# Side-chain swaps in a nanobody against a MazG domain protein

The target was the NTP pyrophosphohydrolase MazG putative catalytic core domain-containing protein from Eubacteriales.

Target sequence: MDIKAYEDFLQIVDSIAGSEMSFRYEVERERGYQIVKSAINEAKELGGFGERRIALENLLDILSEVGLFLSIEQINIADRAFGIPKNMNEEILIDYYKKNLVKN

Starting nanobody, numbered sequentially along the chain: EVQLVESGGGLVQPGGSLRLSCAASGGTSSSNVMGWFRQAPGKEREFVAAIITSSGATAYADSVKGRFTISADNSKNTAYLQMNSLKPEDTAVYYCAKLIEEDSLDWGQGTLVTVSS

Computed backbone of the complex, before any changes:
Amino acid sequence: MDIKAYEDFLQIVDSIAGSEMSFRYEVERERGYQIVKSAINEAKELGGFGERRIALENLLDILSEVGLFLSIEQINIADRAFGIPKNMNEEILIDYYKKNLVKN
Amino acid sequence: EVQLVESGGGLVQPGGSLRLSCAASGGTSSSNVMGWFRQAPGKEREFVAAIITSSGATAYADSVKGRFTISADNSKNTAYLQMNSLKPEDTAVYYCAKLIEEDSLDWGQGTLVTVSS
Repeated sequence: MDIKAYEDFLQIVDSIAGSEMSFRYEVERERGYQIVKSAINEAKELGGFGERRIALENLLDILSEVGLFLSIEQINIADRAFGIPKNMNEEILIDYYKKNLVKN
Repeated sequence: EVQLVESGGGLVQPGGSLRLSCAASGGTSSSNVMGWFRQAPGKEREFVAAIITSSGATAYADSVKGRFTISADNSKNTAYLQMNSLKPEDTAVYYCAKLIEEDSLDWGQGTLVTVSS
């Protein structure tokens, strides 16, 4: 795992709070924001437990569930953070995001 | 600083179940993460499961997903690992761990789980 890319991705998602977030589904903006904030904090704690790869997977799962749009540059940072080779779950998550939840 | 008291290990047949417990006491810690690692003979210690006790959020190693369940009772400062559908490959010493600060863990003494017919 690329730890710098991992930290950069967490910082990026943390920084797009509030009006900068765009969601695919009809989720109340405040609820979506709270879910994303909670997900970032959980990822930081799991990463502190020594499992950054699992933390990133869980974070992306939550972000995809709420339908948070990211730029292609932002998702590429997460893709780079997993490194090579990715396991099947990581491949599926990254592919899903790139196909369905990229903002222009 | 934090003391972890583990229990629940033992010998079980394949397909059987065990429940591990880990009670945390002493010290002061702002962290809410507890979990288990395991170490089989001749192998490196590997992650099994973790729970963020404040939110109930969980994480599992792929090898145990669907078979193991981690939970917590915050009133007792205790985490539990319910292990179902046990396989010989699950044989290991299981160590409870608690996040103390950023990347620092406290460890229990370990409890042996043996899965053998």

Every complex was modeled, so structures and binding outcomes alike are predictions, not measurements.

## Serine 31 to glycine, isoleucine 52 to threonine, leucine 99 to glycine

These swaps, one in each binding loop (CDR) of the nanobody, were made in a design with no reliable placement on the target. The mutant was predicted to be a tighter partner and became the parent for further swaps. Thr52 rested against target Leu46, Gly99 grazed target Phe49, and Gly31 made no lasting contact. Smaller side chains may have let the loops settle.

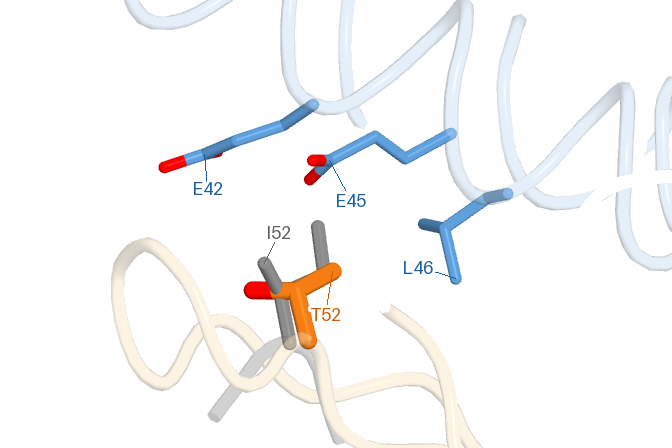
Isoleucine 52 to threonine near target Glu42, Glu45 and Leu46, with the old side chain gray, the new orange and target residues blue. Only one of the repeated predictions is pictured each time, with dashes for its possible hydrogen bonds; the text counts only contacts that most of the models share.

## Alanine 50 to valine, alanine 57 to lysine

In CDR2, Ala50 touched target Phe49 and Ala57 touched target Glu42. The swaps were expected to raise affinity, and both were kept. The nanobody shifted, trading several contacts. Val50 reached target Leu46 as well as Phe49, while Lys57 lay along target Ile54, Glu57 and Asn58 and formed salt bridges with Glu57 and Asp61. Fuller hydrophobic packing and complementary charge plausibly both helped.

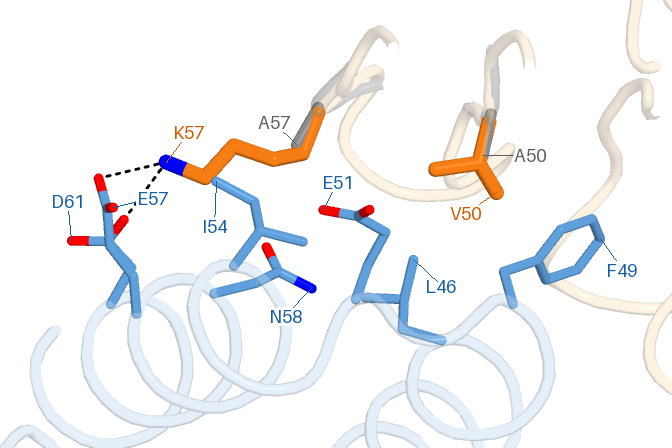
Alanine 50 to valine and alanine 57 to lysine near target Leu46, Phe49, Glu57 and Asp61, with the old binder laid onto the new pose.

## Asparagine 32 to serine, serine 54 to alanine

Asn32 in CDR1 touched target Glu42 and made a backbone hydrogen bond to target Glu45; Ser54 in CDR2 hydrogen-bonded to that same Glu42. Predicted binding was on par with the parent, which stayed. Ser32 kept the backbone bond, while Ala54 only brushed Glu42, suggesting that the serine's hydrogen bond was dispensable.

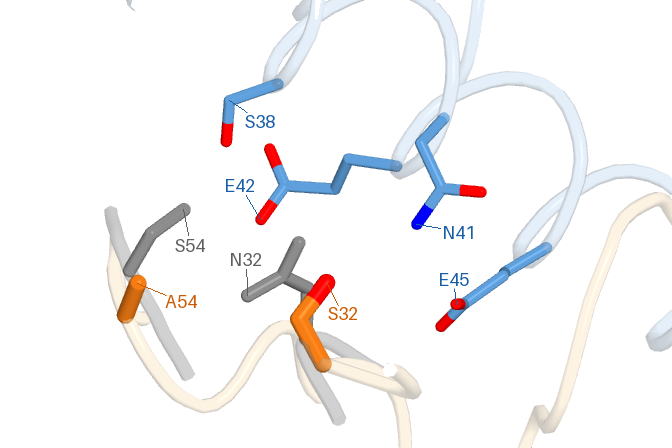
Asparagine 32 to serine and serine 54 to alanine near target Glu42 and Glu45.

## Glycine 31 to proline, valine 33 to threonine

In CDR1, Gly31 skimmed target Glu45. Val33 bonded to it through the backbone and nestled against target Glu45, Leu46 and Phe49. In the model, the mutant appeared far worse at binding and was dropped. It had no dependable placement. Proline may have strained the loop, or threonine's hydroxyl may have suited the greasy patch poorly.

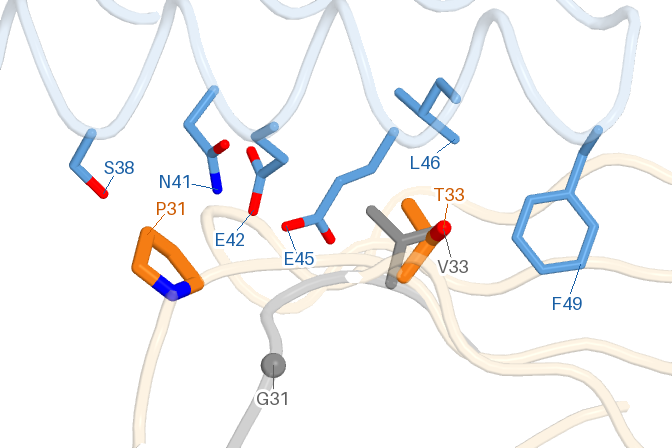
Glycine 31 to proline and valine 33 to threonine near target Glu45, Leu46 and Phe49, with the mutant laid onto the parent's pose.

## Valine 50 to alanine, threonine 52 to isoleucine

Val50 touched target Leu46 and Phe49, and Thr52 touched target Glu42 and Leu46. Restoring the original residues was predicted to reduce affinity, so the parent stood. Ala50 lost Leu46, and although Ile52 added target Glu45, the nanobody shifted and its Val33 lost both the backbone bond and Leu46. A local gain apparently could not offset those losses.

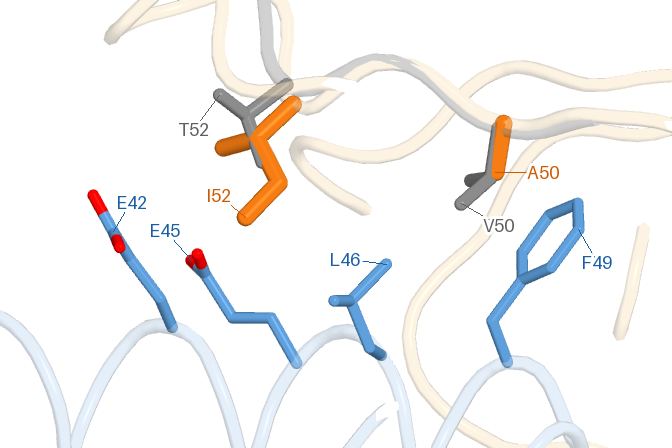
Valine 50 to alanine and threonine 52 to isoleucine near target Glu42, Glu45, Leu46 and Phe49, with the old binder laid onto the new pose.

## Asparagine 32 to aspartate, aspartate 103 to asparagine

Asn32 sat against target Glu42 and Glu45, while Asp103 in CDR3 lightly met target Lys44, Gly47 and Gly48. The target was predicted to find this mutant a far looser partner, and it was discarded. No credible complex emerged. The swaps put negative charge beside two glutamates and removed it near a lysine, and either could have hurt.

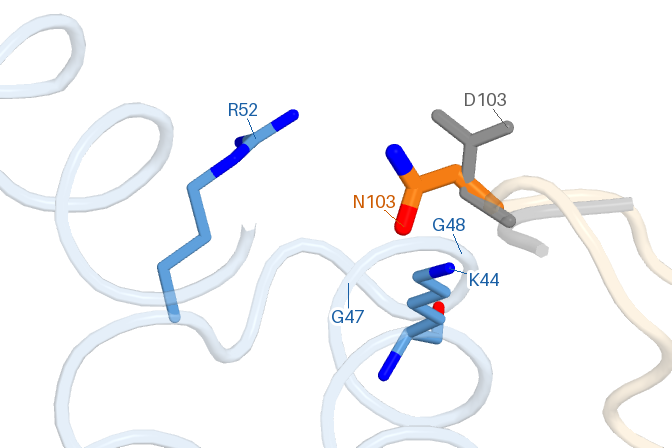
Aspartate 103 to asparagine near target Lys44, Gly47, Gly48 and Arg52.

## Valine 50 to alanine, lysine 57 to leucine, leucine 105 to phenylalanine

Val50 covered target Leu46 and Phe49, Lys57 paired with target Glu57 and Asp61, and Leu105 in CDR3 lay against target Gly48 and Phe49. The swaps were expected to lower affinity sharply and were not kept. The model could not place the mutant reliably. Leucine cannot form salt bridges, but altered packing around target Phe49 might equally have been responsible.

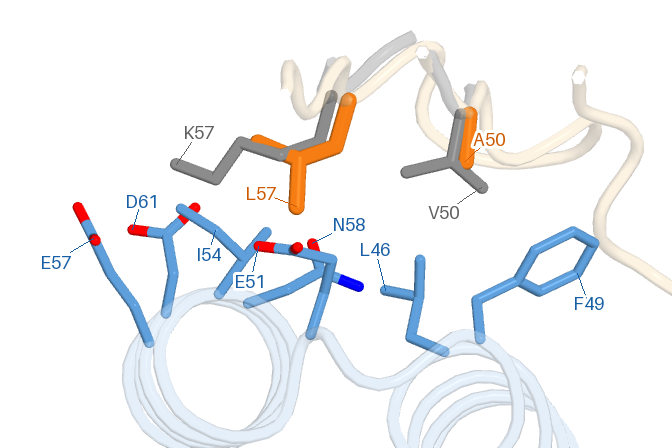
Valine 50 to alanine and lysine 57 to leucine near target Leu46, Phe49, Glu57 and Asp61.

## Valine 33 to alanine, threonine 52 to aspartate, lysine 57 to asparagine

Val33 and Thr52 flanked target Leu46, with Thr52 also against target Glu42, and Lys57 held its salt bridges. Modeled binding was far inferior, and the parent remained. The docking was uncertain. Reduced hydrophobic bulk, an acid beside Glu42 and a missing positive charge were all plausible causes.

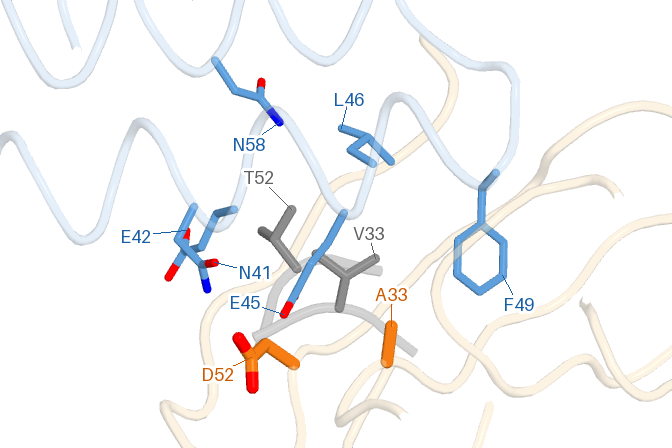
Valine 33 to alanine and threonine 52 to aspartate near target Glu42, Leu46 and Phe49.

## Alanine 97 to glycine, glutamate 102 to aspartate

In CDR3, Ala97 touched target Phe49, and Glu102 shared a backbone-to-backbone hydrogen bond with target Glu45. In the model, shortening both left the nanobody worse at binding, so neither swap stayed. Gly97 scarcely reached Phe49, which framework Phe47 also lost, and Asp102 gave up the bond and merely brushed target Lys44. Thinner packing around the target's aromatic ring may have contributed.

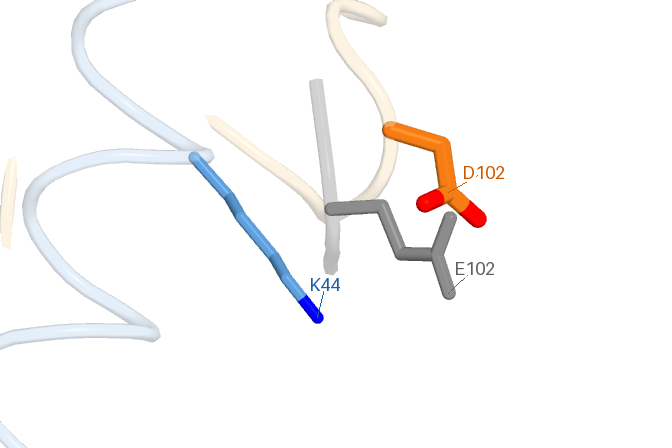
Glutamate 102 to aspartate near target Lys44.

## Isoleucine 100 to histidine, aspartate 103 to glutamate

In CDR3, Ile100 grazed target Glu45, and Asp103 grazed target Lys44, Gly47 and Gly48. Incorporating the swaps was predicted to boost affinity, making this the new parent. His100 remained marginal, but Glu103 settled against all three neighbors and formed a salt bridge with target Arg52, although the nanobody's Glu102 lost its backbone bond. Glutamate's extra reach was the likelier explanation, though it was not tested alone.

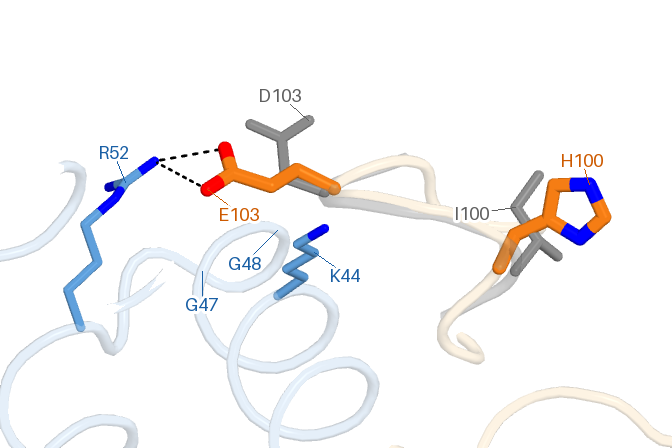
Isoleucine 100 to histidine and aspartate 103 to glutamate near target Lys44, Gly47, Gly48 and Arg52.

## Serine 54 to arginine, glutamate 101 to serine

Ser54 hydrogen-bonded to target Glu42, whereas Glu101 in CDR3 had no steady partner. The mutant was predicted to be about as tight a partner as the parent, which was retained. Neither new residue made a persistent contact, so a nearby acid evidently did not guarantee arginine a salt bridge.

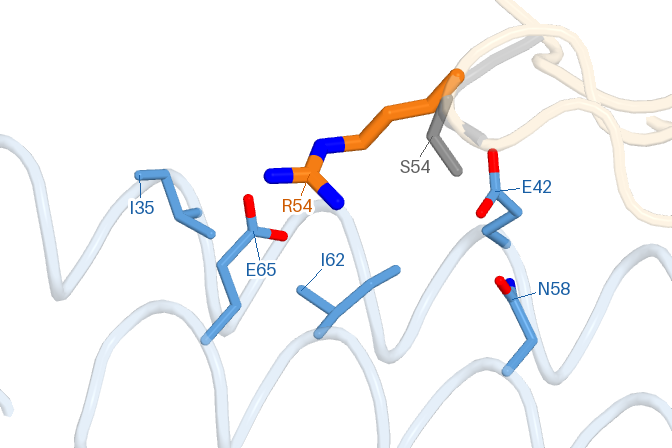
Serine 54 to arginine near target Glu42, Asn58, Ile62 and Glu65.

## Serine 54 to asparagine, lysine 57 to tyrosine, lysine 98 to phenylalanine

Ser54 bonded to target Glu42, Lys57 bridged to target Glu57 and Asp61, and Lys98 in CDR3 skimmed target Phe49. The swaps were expected to lower affinity greatly and were set aside. Tyr57 still touched target Ile54 and Asn58, but without salt bridges. Asn54 and Phe98 made only glancing contacts, and the nanobody's Val33 lost its backbone bond. Packing at position 57 seemed a poor substitute for charge, though the other swaps may share the blame.

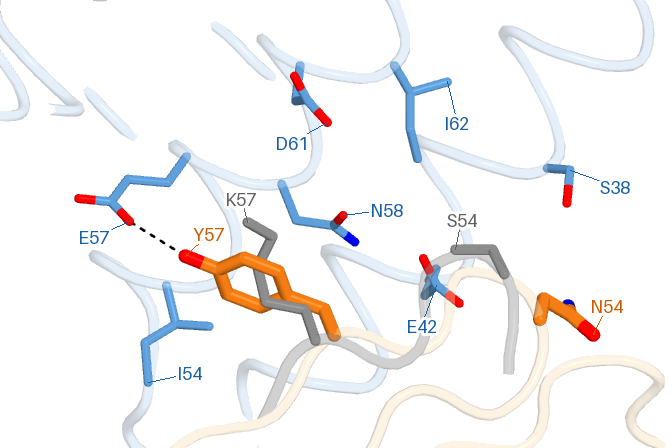
Serine 54 to asparagine and lysine 57 to tyrosine near target Glu42, Ile54, Glu57 and Asp61.

## Threonine 52 to tryptophan, glutamate 103 to glutamine

Thr52 fitted against target Glu42 and Leu46, and Glu103 paired with target Arg52. Predicted binding fell far below that of the parent, which stayed. No trustworthy arrangement was found. Tryptophan may have been too bulky, and neutral glutamine could not sustain a salt bridge.

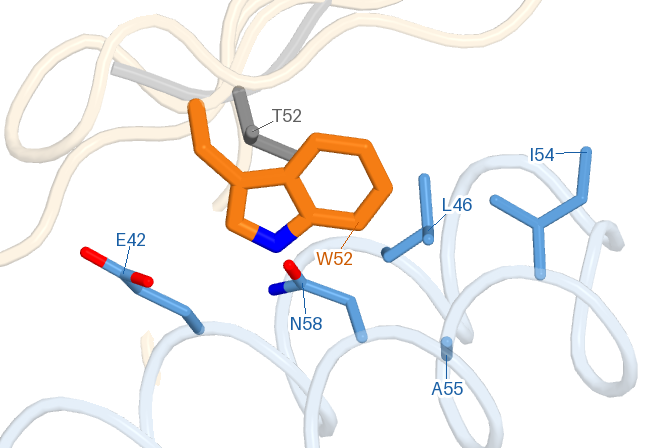
Threonine 52 to tryptophan near target Glu42, Leu46 and Asn58.

## Serine 55 to glutamate, glutamate 101 to serine

Ser55 in CDR2 hydrogen-bonded to target Asn58, while Glu101 had no lasting contact. In the model, the mutant bound about equally well and was not adopted. Glu55 sat near the like charges of target Asp61 and Glu65. The nanobody's Glu102 regained its backbone bond, while its Glu103 lost target Lys44, so gains and losses perhaps canceled.

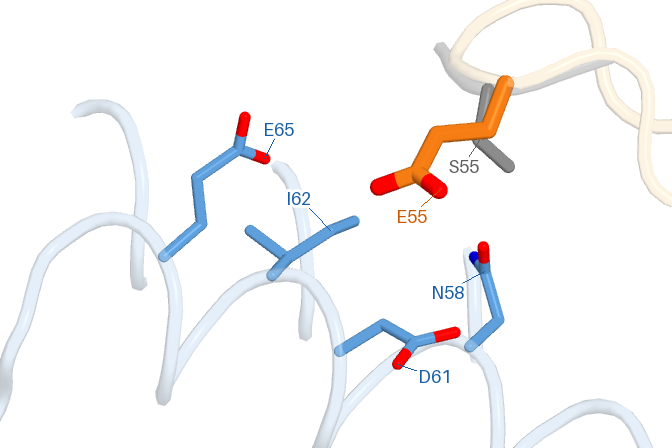
Serine 55 to glutamate near target Asn58, Asp61, Ile62 and Glu65.

## Alanine 59 to isoleucine, glycine 99 to tyrosine

Ala59, beside the CDR2 loop's tip, touched target Glu51, and Gly99 in CDR3 brushed target Glu45 and Phe49. Enlarging both was predicted to reduce affinity steeply, and the mutant was dropped. Ile59 reached target Leu46 and Ile54, and Tyr99 leaned on target Glu45, but the nanobody's Asn32, Phe47 and Ser55 each lost a contact. The added bulk probably disturbed the wider fit.

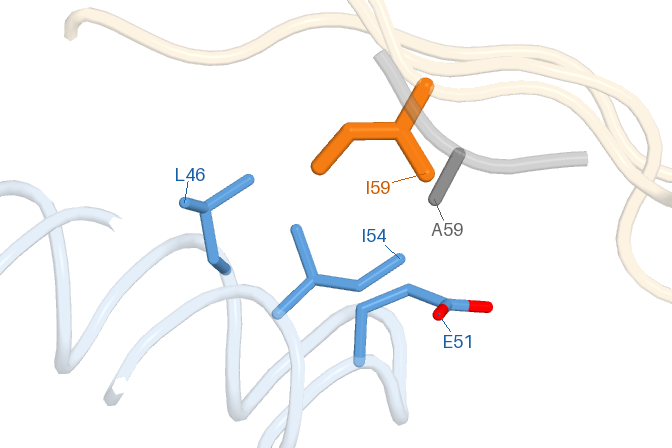
Alanine 59 to isoleucine near target Leu46, Glu51 and Ile54.

## Serine 54 to arginine, serine 55 to glutamate, glutamate 101 to serine

Ser54 and Ser55 hydrogen-bonded to target Glu42 and Asn58, respectively, and Glu101 had no regular partner. The target was predicted to find this mutant a tighter partner, and it became the parent. Arg54 now formed a salt bridge with Glu42, and Glu55 rested on target Ile62 despite lying near Glu42's like charge. Ser101 stayed unengaged. Neither CDR2 swap had helped with Ser101 alone, so they seemingly cooperated, perhaps by positioning each other.

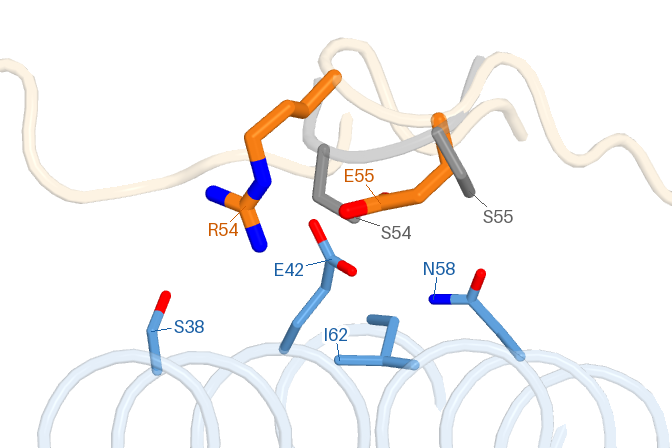
Serine 54 to arginine and serine 55 to glutamate near target Glu42, Asn58 and Ile62.

## Glutamate 55 to leucine, alanine 97 to phenylalanine

Glu55 lay on target Ile62 near Glu42, and Ala97 touched target Phe49. The swaps were expected to lower affinity drastically and were not carried forward. The mutant had no convincing binding position. Phenylalanine may have crowded Phe49, or leucine may have left the nanobody's Arg54 unsupported.

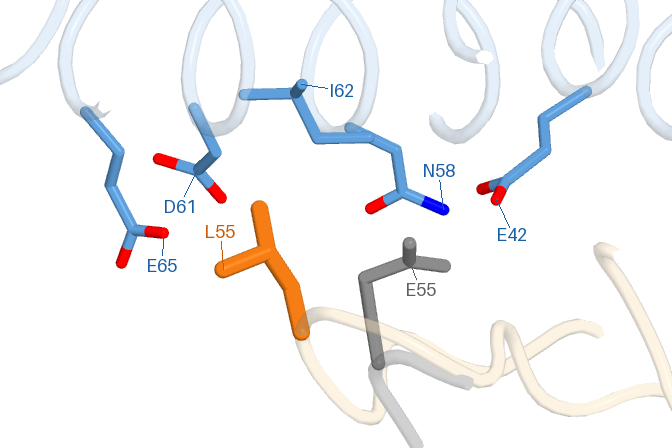
Glutamate 55 to leucine near target Glu42, Asn58 and Ile62.

## Glutamate 55 to threonine, threonine 58 to isoleucine, alanine 59 to lysine

Glu55 touched target Ile62, Thr58 skimmed target Ile54, and Ala59 met target Glu51. Modeled binding was inferior, so the parent stood. Thr55 kept Ile62 and hydrogen-bonded to target Asn58, Ile58 made no steady contact, and Lys59 formed a salt bridge with target Glu51. However, the nanobody's Glu102 lost a salt bridge to target Lys44, and its Lys57 and Glu103 lost some packing, which may have outweighed the gains.

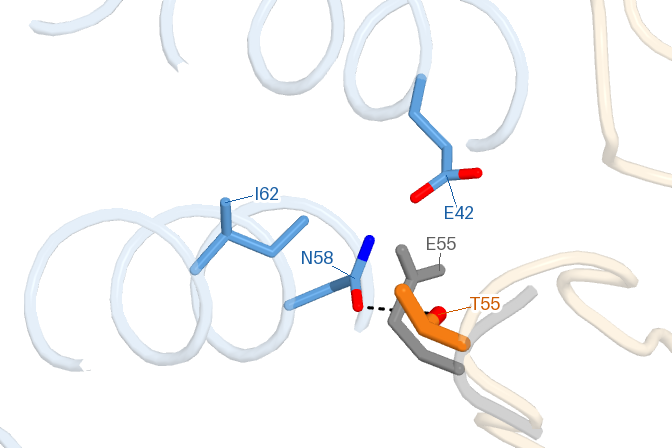
Glutamate 55 to threonine near target Glu42, Asn58 and Ile62.

## The final design and what the target wants

The best design was the parent that introduced Arg54, Glu55 and Ser101 together. It was predicted to bind far better than the start, with a confidently modeled interface.

Final nanobody: EVQLVESGGGLVQPGGSLRLSCAASGGTSSGNVMGWFRQAPGKEREFVAVITTREGKTAYADSVKGRFTISADNSKNTAYLQMNSLKPEDTAVYYCAKGHSEESLDWGQGTLVTVSS

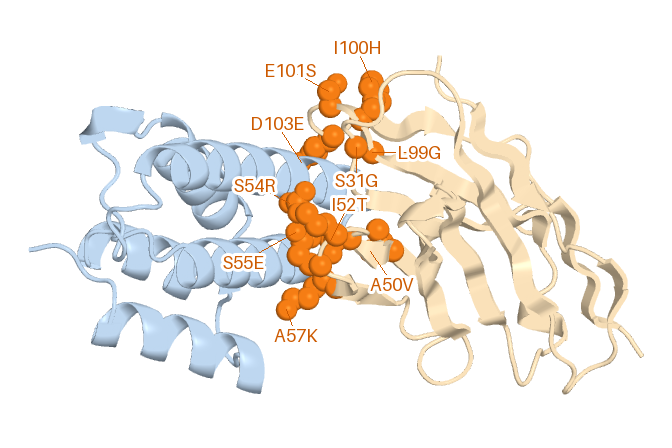
The final complex, with the target pale blue, the binder pale orange and side chains that differ from the start as orange spheres.

The predictions favored a snug hydrophobic center. Target Phe49 was surrounded by the nanobody's Val33, Phe37, Phe47, Val50, Ala97 and Leu105, and target Leu46 by Val33, Val50 and Thr52. The backbones of binder Asn32 and Val33 hydrogen-bonded to target Glu45.

Around that center, they favored long, complementary charged side chains: Lys57 for target Glu57 and Asp61, Glu103 for target Arg52, Glu102 for target Lys44, and Arg54, accompanied by Glu55, for target Glu42.

They disfavored mutants that neutralized binder positions 57 or 103, shrank 33, 50 or 97, placed acids at 32 or 52, or added bulk at 52, 59, 97 or 99. Because those swaps came in groups, each warning is tentative. New contacts tended not to pay when established ones were lost around them.